Designing a nanobody against human grifin

The site on human grifin (GRIFIN) poses a problem of mixed chemistry. Its strands and loops place acidic and basic side chains close to aromatic and aliphatic ones, so a binder must cover nonpolar surface without stranding charges away from water. All structures and binding effects described here come from computation rather than measurement.

The target sequence is: MAVQSKAFCAGGLAPGWKLLVQGHADSGEDRFETNFLLETGDIAFHIKPRFSSATVVGNAFQYGRWGPEQVSSIFPLAPGEPFEIEVSWDAEHFHVYAPEHKVLQFPCRQRPLGATTRVRVLSDHCLAQVELAKRGLSWGDRGY

The starting nanobody is: QVQLVESGGALVQPGGSLRLSCAASGFTFSSYAMRWYRQAPGKEREWVAYISDSGSSTSYEDSVKGRFTISRDDARNTVYLQMNSLKPEDTAVYYCTTEGFYDSGGFDYWGQGTQVTVSS

This is the structural model for those sequences.
Amino acid sequence: MAVQSKAFCAGGLAPGWKLLVQGHADSGEDRFETNFLLETGDIAFHIKPRFSSATVVGNAFQYGRWGPEQVSSIFPLAPGEPFEIEVSWDAEHFHVYAPEHKVLQFPCRQRPLGATTRVRVLSDHCLAQVELAKRGLSWGDRGY
Amino acid sequence: QVQLVESGGALVQPGGSLRLSCAASGFTFSSYAMRWYRQAPGKEREWVAYISDSGSSTSYEDSVKGRFTISRDDARNTVYLQMNSLKPEDTAVYYCTTEGFYDSGGFDYWGQGTQVTVSS
């Protein structure tokens, strides 16, 4: 079984917060994914790097079905090096950043965001760490 | 090595009841959510029911709400599907699955399935 990390967001996702995901892939074959989950088992936002194609994939899982994938070719990750991914959100989108890169902007397919109460990170080898953190500025969906 | 084994499928008349079981091994069962899917001949697998890792949260596909109940027994590493008021359209092979990576066109871990047939 893959290594999993979980974080709980009581009251659901709220504006003004972000998720920091830190990980380390030993090789380009290691799998890593982050899932924003509802109590129903739906996934409001699924995000994973595909090392084989050097892409980052976003999707949602609703009523037992995956929607269409959104794929970004902005892939600022390297096997054998630590990485950090930041996910923030507003009422309309999830926003994914890596240091010095905007990776993906994914439209919210499920409303309200407050129904999303859990985050689950999976990795093959490396323990992926998750942290909910307050964004630095009081405005802007990209703020620190 | 993850194993999932479904059982309890049978031939029943419309209005009848069945209880399906899924025995799990090879992982920490209590740490993972479980789902039931079904596949009728010539159709894609469709989701039926969900139960969270703690068992505190359940959800169902609309056509089975009020008729089917998912439950889990973590001491026995088993998830159940109680099916009441069965209809001919419930005829399918029923599969359980657990959460893993969502690569390879879906969940990584499936059982072999158990056949449920509802006929007049």
């Amino acid at each position: 079984m893959a290594v999993q990390s979980k974080a709980f967001c009581a009251g659901g996702l709220a504006p003004g917060w972000k998720l920091l995901v830190q990980g380390h892939a030993d090789s380009g074959e290691d799998r890593f994914e982050t899932n924003f989950l509802l109590e129903t088992g739906d996934i409001a936002f699924h995000i994973k790097p595909r090392f084989s194609s050097a892409t980052v994939v976003g999707n949602a899982f609703q009523y037992g079905r995956w929607g269409p994938e959104q794929v970004s070719s902005i892939f600022p990750l390297a096997p054998g090096e630590p990485f950090e991914i930041e996910v923030s959100w507003d009422a309309e989108h999830f926003h994914v950043y890596a240091p010095e890169h905007k990776v993906l902007q994914f439209p919210c397919r499920q409303r309200p965001l407050g129904a999303t109460t859990r985050v689950r990170v999976l990795s093959d080898h490396c323990l992926a760490q998750v942290e909910l953190a307050k964004r630095g500025l009081s405005w802007g969906d990209r703020g620190y | 090595q993850v194993q999932l084994v479904e059982s309890g499928g049978a031939l029943v008349q419309p209005g009848g009841s069945l209880r399906l079981s899924c025995a799990a091994s090879g992982f920490t069962f209590s740490s993972y959510a479980m789902r039931w899917y079904r596949q009728a001949p010539g159709k894609e697998r469709e989701w039926v029911a969900y139960i969270s890792d703690s068992g505190s949260s359940t959800s169902y596909e609309d056509s089975v709400k009020g008729r089917f109940t998912i439950s889990r027994d973590d001491a026995r590493n088993t998830v159940y599907l109680q099916m009441n008021s069965l209809k001919p359209e419930d005829t399918a092979v029923y599969y359980c699955t657990t959460e893993g990576f969502y690569d390879s066109g879906g969940f990584d871990y499936w059982g072999q399935g158990t056949q449920v047939t509802v006929s007049s």

Numbering runs sequentially along each chain, not by an antibody scheme, and residues belong to the binder unless identified as the target's. Each mutant is built from and compared with the current lead, initially the starting nanobody.

Is R35->Y + F101->Y tolerated without loss of predicted affinity? R35 in CDR1 hydrogen-bonds to the backbone of target G41, and F101 in CDR3 rests against target A2, R31, E33 and L122. No, predicted binding is far worse, and the starting design stays. The mutant cannot be placed reliably on the target, so there are no new contacts to interpret. Losing the arginine's hydrogen bond or burying a new hydroxyl could be costly, but neither replacement can be blamed alone.

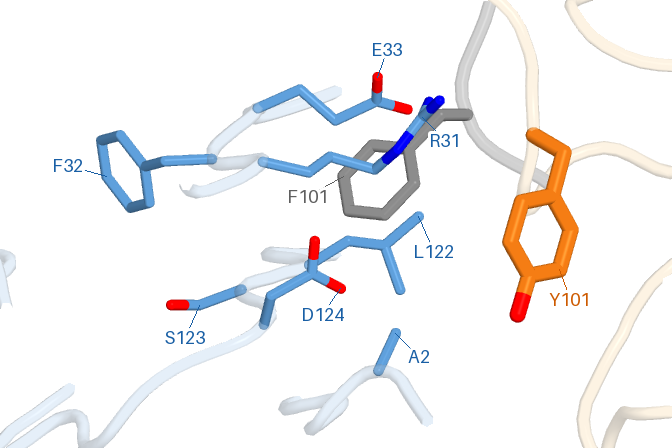
F101->Y is shown near target R31, E33 and L122, with the old side chain gray, the new one orange and target residues blue. These views use one predicted model apiece and draw its polar contacts as dashes; only those that persist from model to model count as bonds in the text.

Is A33->D + T97->A + F101->W an upgrade over the current lead? A33 in CDR1 and T97 in CDR3 have no steady target contact, while F101 lies against target A2, R31, E33 and L122. Yes, it is a predicted upgrade and becomes the current lead. D33 forms a salt bridge with target R118, and W101 spreads across target R31, F32, E33, L122, S123 and D124. A97 has no steady partner, and Y102 gains a hydrogen bond to target N59. The added charge pair and the broader ring are both plausible contributors.

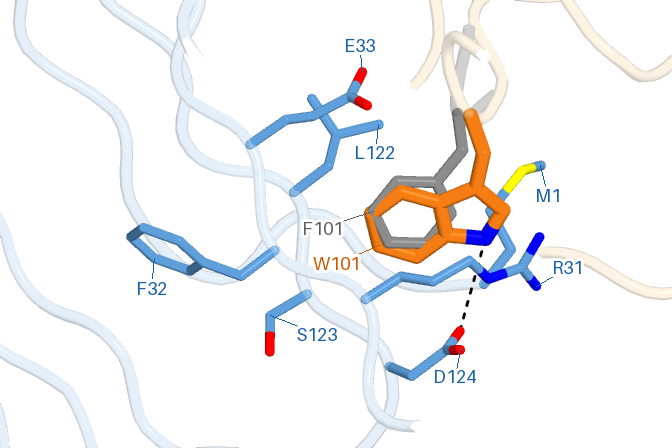
F101->W is shown with target R31, F32, E33, L122, S123 and D124.

True or false: E99->M + S104->E binds about as well as the current lead? In CDR3, E99 lies against target R120 and forms a salt bridge with it, while S104 has no steady contact. False, the mutant is predicted to bind better, and both replacements are carried forward. M99 nestles against target I43, F61 and W66, and E104 pairs with target R31, although contacts with target M1 disappear. A flexible, nonpolar methionine may gain more from this hydrophobic patch than glutamate gains from its salt bridge, but the new charge pair may also help.

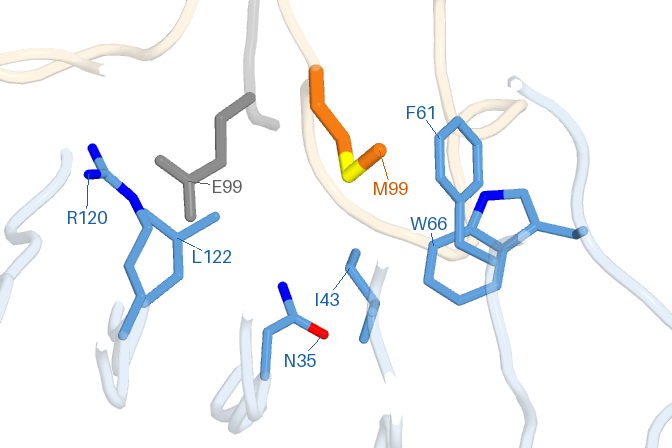
E99->M is shown with target I43, F61, W66 and R120.

Can the current lead take S56->G + E104->R without losing predicted affinity? S56 in CDR2 has no steady contact, and E104 pairs with target R31. Yes, predicted affinity is about unchanged, and the lead stays. G56 remains unengaged, while R104 puts a positive charge near target R31. That this reversal is tolerated suggests the salt bridge at 104 is dispensable.

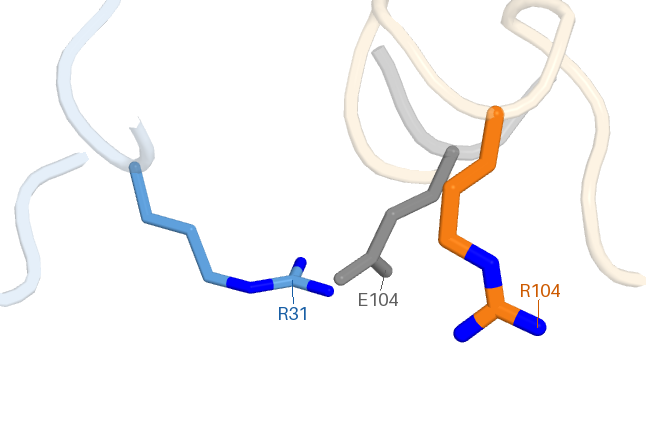
E104->R is shown beside target R31.

Is M99->V + E104->T an upgrade for binding? M99 touches target I43, F61 and W66, and E104 pairs with target R31. No, it is a predicted downgrade and is set aside. V99 touches target L122 instead, T104 has no steady partner, and framework Y37 loses its hold on target G64. Short, branched valine probably cannot reach the patch that methionine covers, though threonine may share the blame.

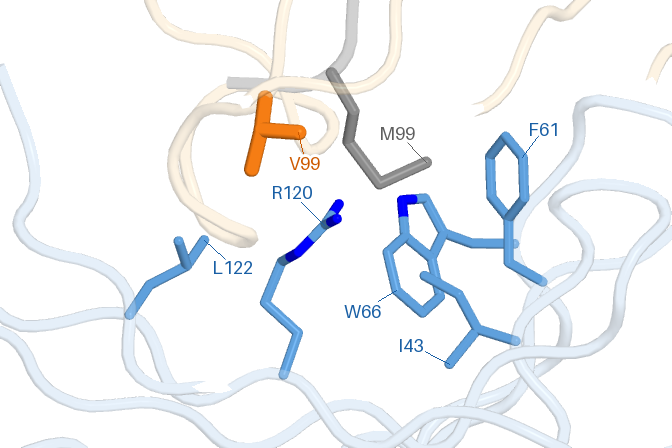
M99->V is shown with target I43, F61, W66 and L122.

True or false: E104->T + G105->K and the current lead bind about equally? E104 has its salt bridge to target R31, and its CDR3 neighbor G105 has no steady contact. Probably false, as the prediction leans toward weaker binding, and the lead is kept. T104 touches target E69, and K105 finds no lasting partner. M99 loses contact with target I43, and Y102 with target V57 and N59. Replacing a flexible glycine next to a newly branched residue may reshape the loop.

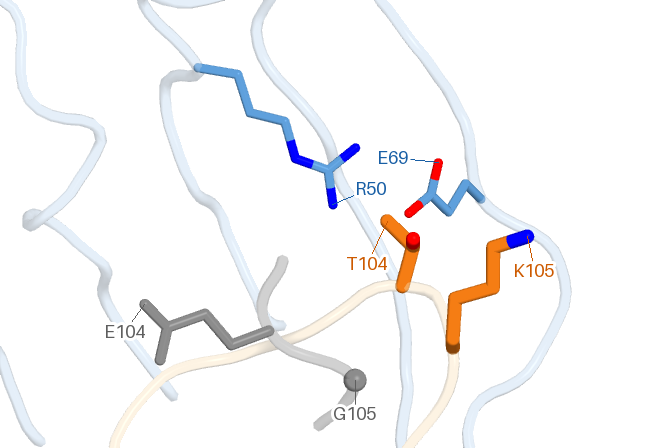
E104->T + G105->K is shown with target R50 and E69, with the old binder overlaid on the new pose.

Is D108->Q tolerated without loss of predicted affinity? D108 in CDR3 has no steady target contact in the current lead. Yes, computed binding is about the same, and the replacement is not adopted. Q108 only grazes target F61 and G64, while F107 loses contact with target F61. The negative charge at this position appears to matter little.

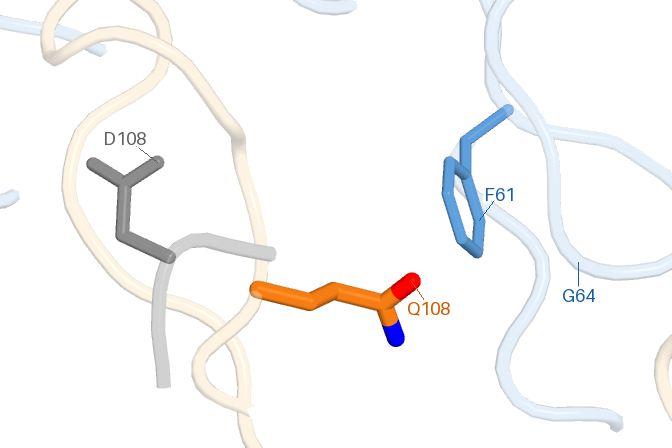
D108->Q is shown with target F61 and G64.

Does G100->S + E104->T upgrade the current lead? G100 in CDR3 lightly brushes target E33, and E104 pairs with target R31. No, predicted binding is worse, so the lead stands. S100 merely skims target M1, as T104 does target E33 and K48. D53 in CDR2 loses its salt bridges to target R118 and R120, and M99 slips off target I43. Glycine may allow a backbone shape that seats these contacts, but its role cannot be separated from the threonine's.

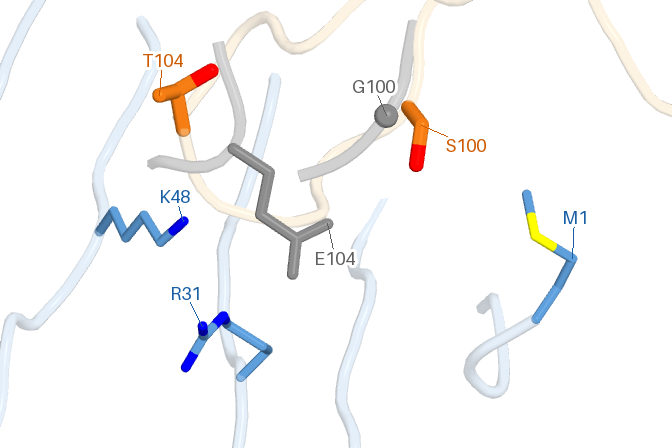
G100->S + E104->T is shown with target M1, R31 and K48.

True or false: Y32->W + T98->K + E104->R + Y109->H binds about as well as the current lead? Y32 in CDR1 grazes target S5, R120 and L122, E104 pairs with target R31, and T98 and Y109 in CDR3 have no steady contacts. False, predicted binding is slightly better, and this mutant becomes the current lead. W32 leans on target L122 and R104 forms a salt bridge with target E69, while K98 and H109 stay unengaged. D103 loses its salt bridge to target K48. The larger ring and new charge pair may narrowly outweigh that loss, but no replacement earns individual credit.

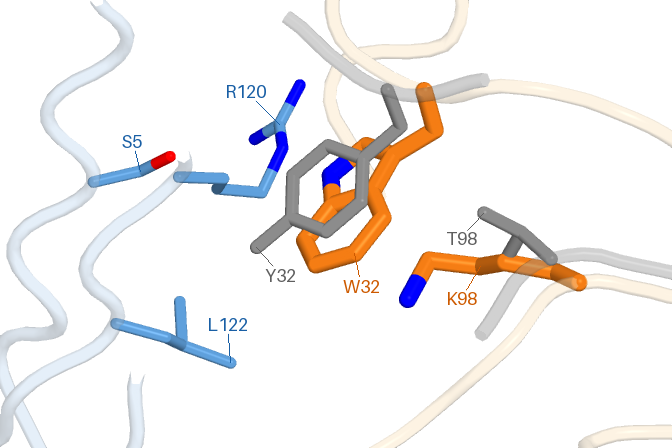
Y32->W + T98->K is shown with target S5, R120 and L122.

Is W32->Y + F107->M + H109->V tolerated without loss of predicted affinity? W32 touches target L122, F107 in CDR3 touches target W66, and H109 has no steady partner. Yes, predicted affinity holds about level, and the lead is retained. Y32 now meets target Q4, M107 meets target F61, and V109 remains unengaged. The new contacts may compensate for the old, which argues against a strict need for tryptophan at 32.

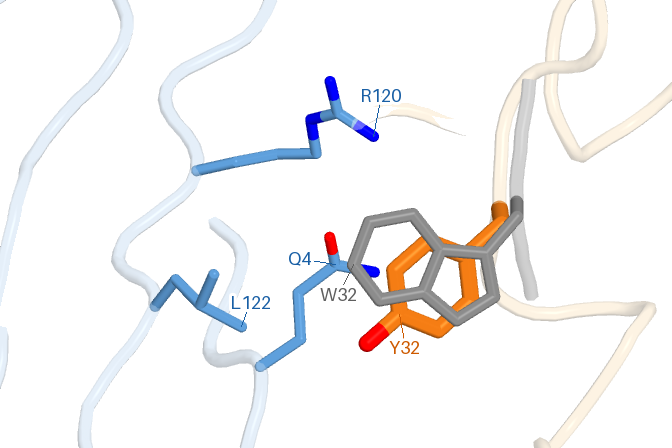
W32->Y is shown with target Q4, R120 and L122.

Is H109->S an upgrade over the current lead? H109, at the end of CDR3, makes no steady target contact. No, it is a sideways move in predicted binding and is not kept. Serine finds no partner either, suggesting that this position contributes little to the interface.

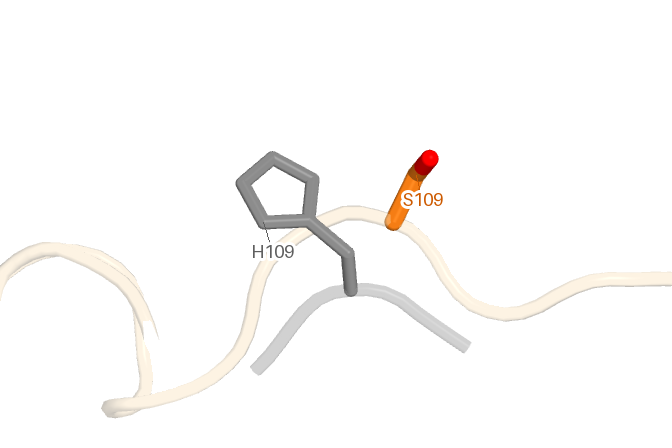
H109->S is shown with no target residue close enough to be drawn.

True or false: S54->E and the current lead bind about equally? S54 in CDR2 has no lasting contact with the target. True, they are predicted to be about equal, so the lead stays. E54 only brushes target F8. Nearby, D33 gains a salt bridge to target R120 while D53 loses one to target R118. An extra acid with no charged partner of its own seems to add little.

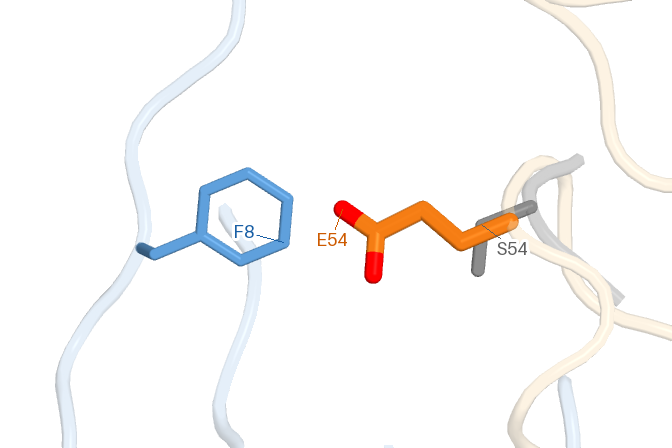
S54->E is shown near target F8.

Can R104->Y be made without losing predicted affinity? R104 forms a salt bridge with target E69. Yes, modelled binding is about unchanged, and the lead keeps arginine. Y104 lies against target R31 and hydrogen-bonds to it. This position apparently can trade one polar partner for another at little cost.

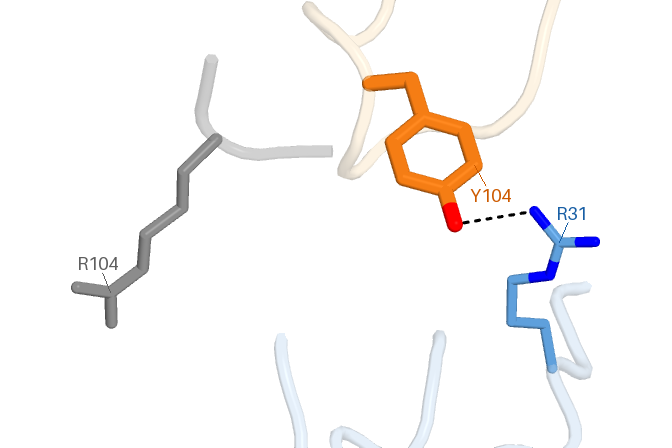
R104->Y is shown with target R31, with the old binder overlaid on the new pose.

Is S54->E + M99->Y + H109->S an upgrade for binding? S54 and H109 lack steady contacts, while M99 sits against target I43, F61 and W66. No, it is a slight predicted downgrade and is dropped. Y99 hydrogen-bonds to target E33 and N35 and touches target I43, W66 and L122, but not target F61. E54 and S109 have no steady partners, and each is about neutral alone, so tyrosine is the likely cause. Its rigid, more polar side chain may suit the patch less well despite the added hydrogen bonds.

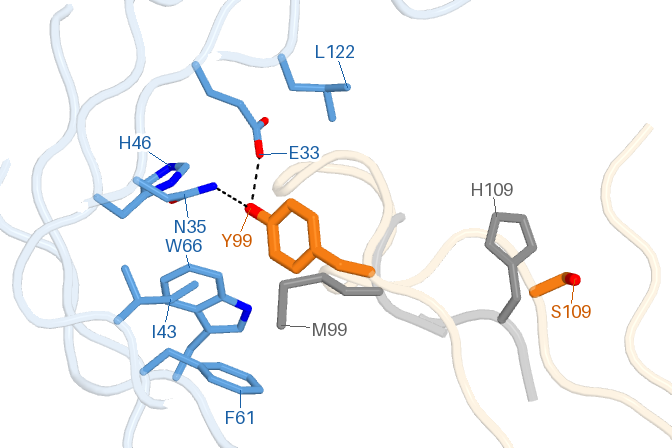
M99->Y + H109->S is shown with target E33, N35, I43, F61, W66 and L122.

The best design overall carries Y32->W + A33->D + T97->A + T98->K + E99->M + F101->W + S104->R + Y109->H relative to the start. It is predicted to bind far better than the starting nanobody, with a confidently modelled interface.

Its sequence is: QVQLVESGGALVQPGGSLRLSCAASGFTFSSWDMRWYRQAPGKEREWVAYISDSGSSTSYEDSVKGRFTISRDDARNTVYLQMNSLKPEDTAVYYCAKMGWYDRGGFDHWGQGTQVTVSS

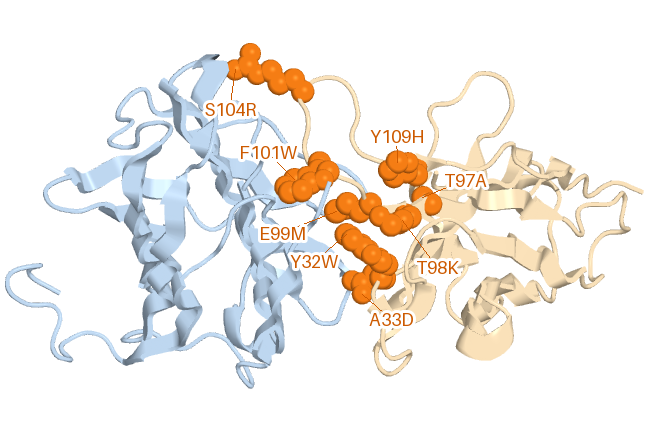
The whole final complex is shown with the target pale blue, the binder pale orange and side chains that differ from the start as orange spheres.

The predictions favor a CDR3 with a long, flexible, nonpolar side chain at 99 to reach target I43, F61 and W66, and a broad aromatic ring at 101 to cover the surface around target R31, E33 and L122. They also favor acids facing the target's arginines, with D33 pairing with target R118 and D53 with target R118 and R120. Every gain comes from combined replacements, so these individual roles are inferred.

Several unchanged residues complete the modelled interface. Y102 hydrogen-bonds to target E33, N59 and E69 and, like F107, rests against target W66. R35, Y50 and S59 hold the stretch at target T40 and G41, while framework Y37 and W47 meet the loop at target Y63 and G64.

Positions 54, 108 and 109 tolerate the alternatives tried, and 104 accommodates glutamate, arginine or tyrosine. The predictions discourage valine at 99 and, more mildly, tyrosine there. They also suggest caution with threonine at 104, with replacing the glycines at 100 and 105, and with introducing tyrosines at both 35 and 101, although none of these replacements is tested alone.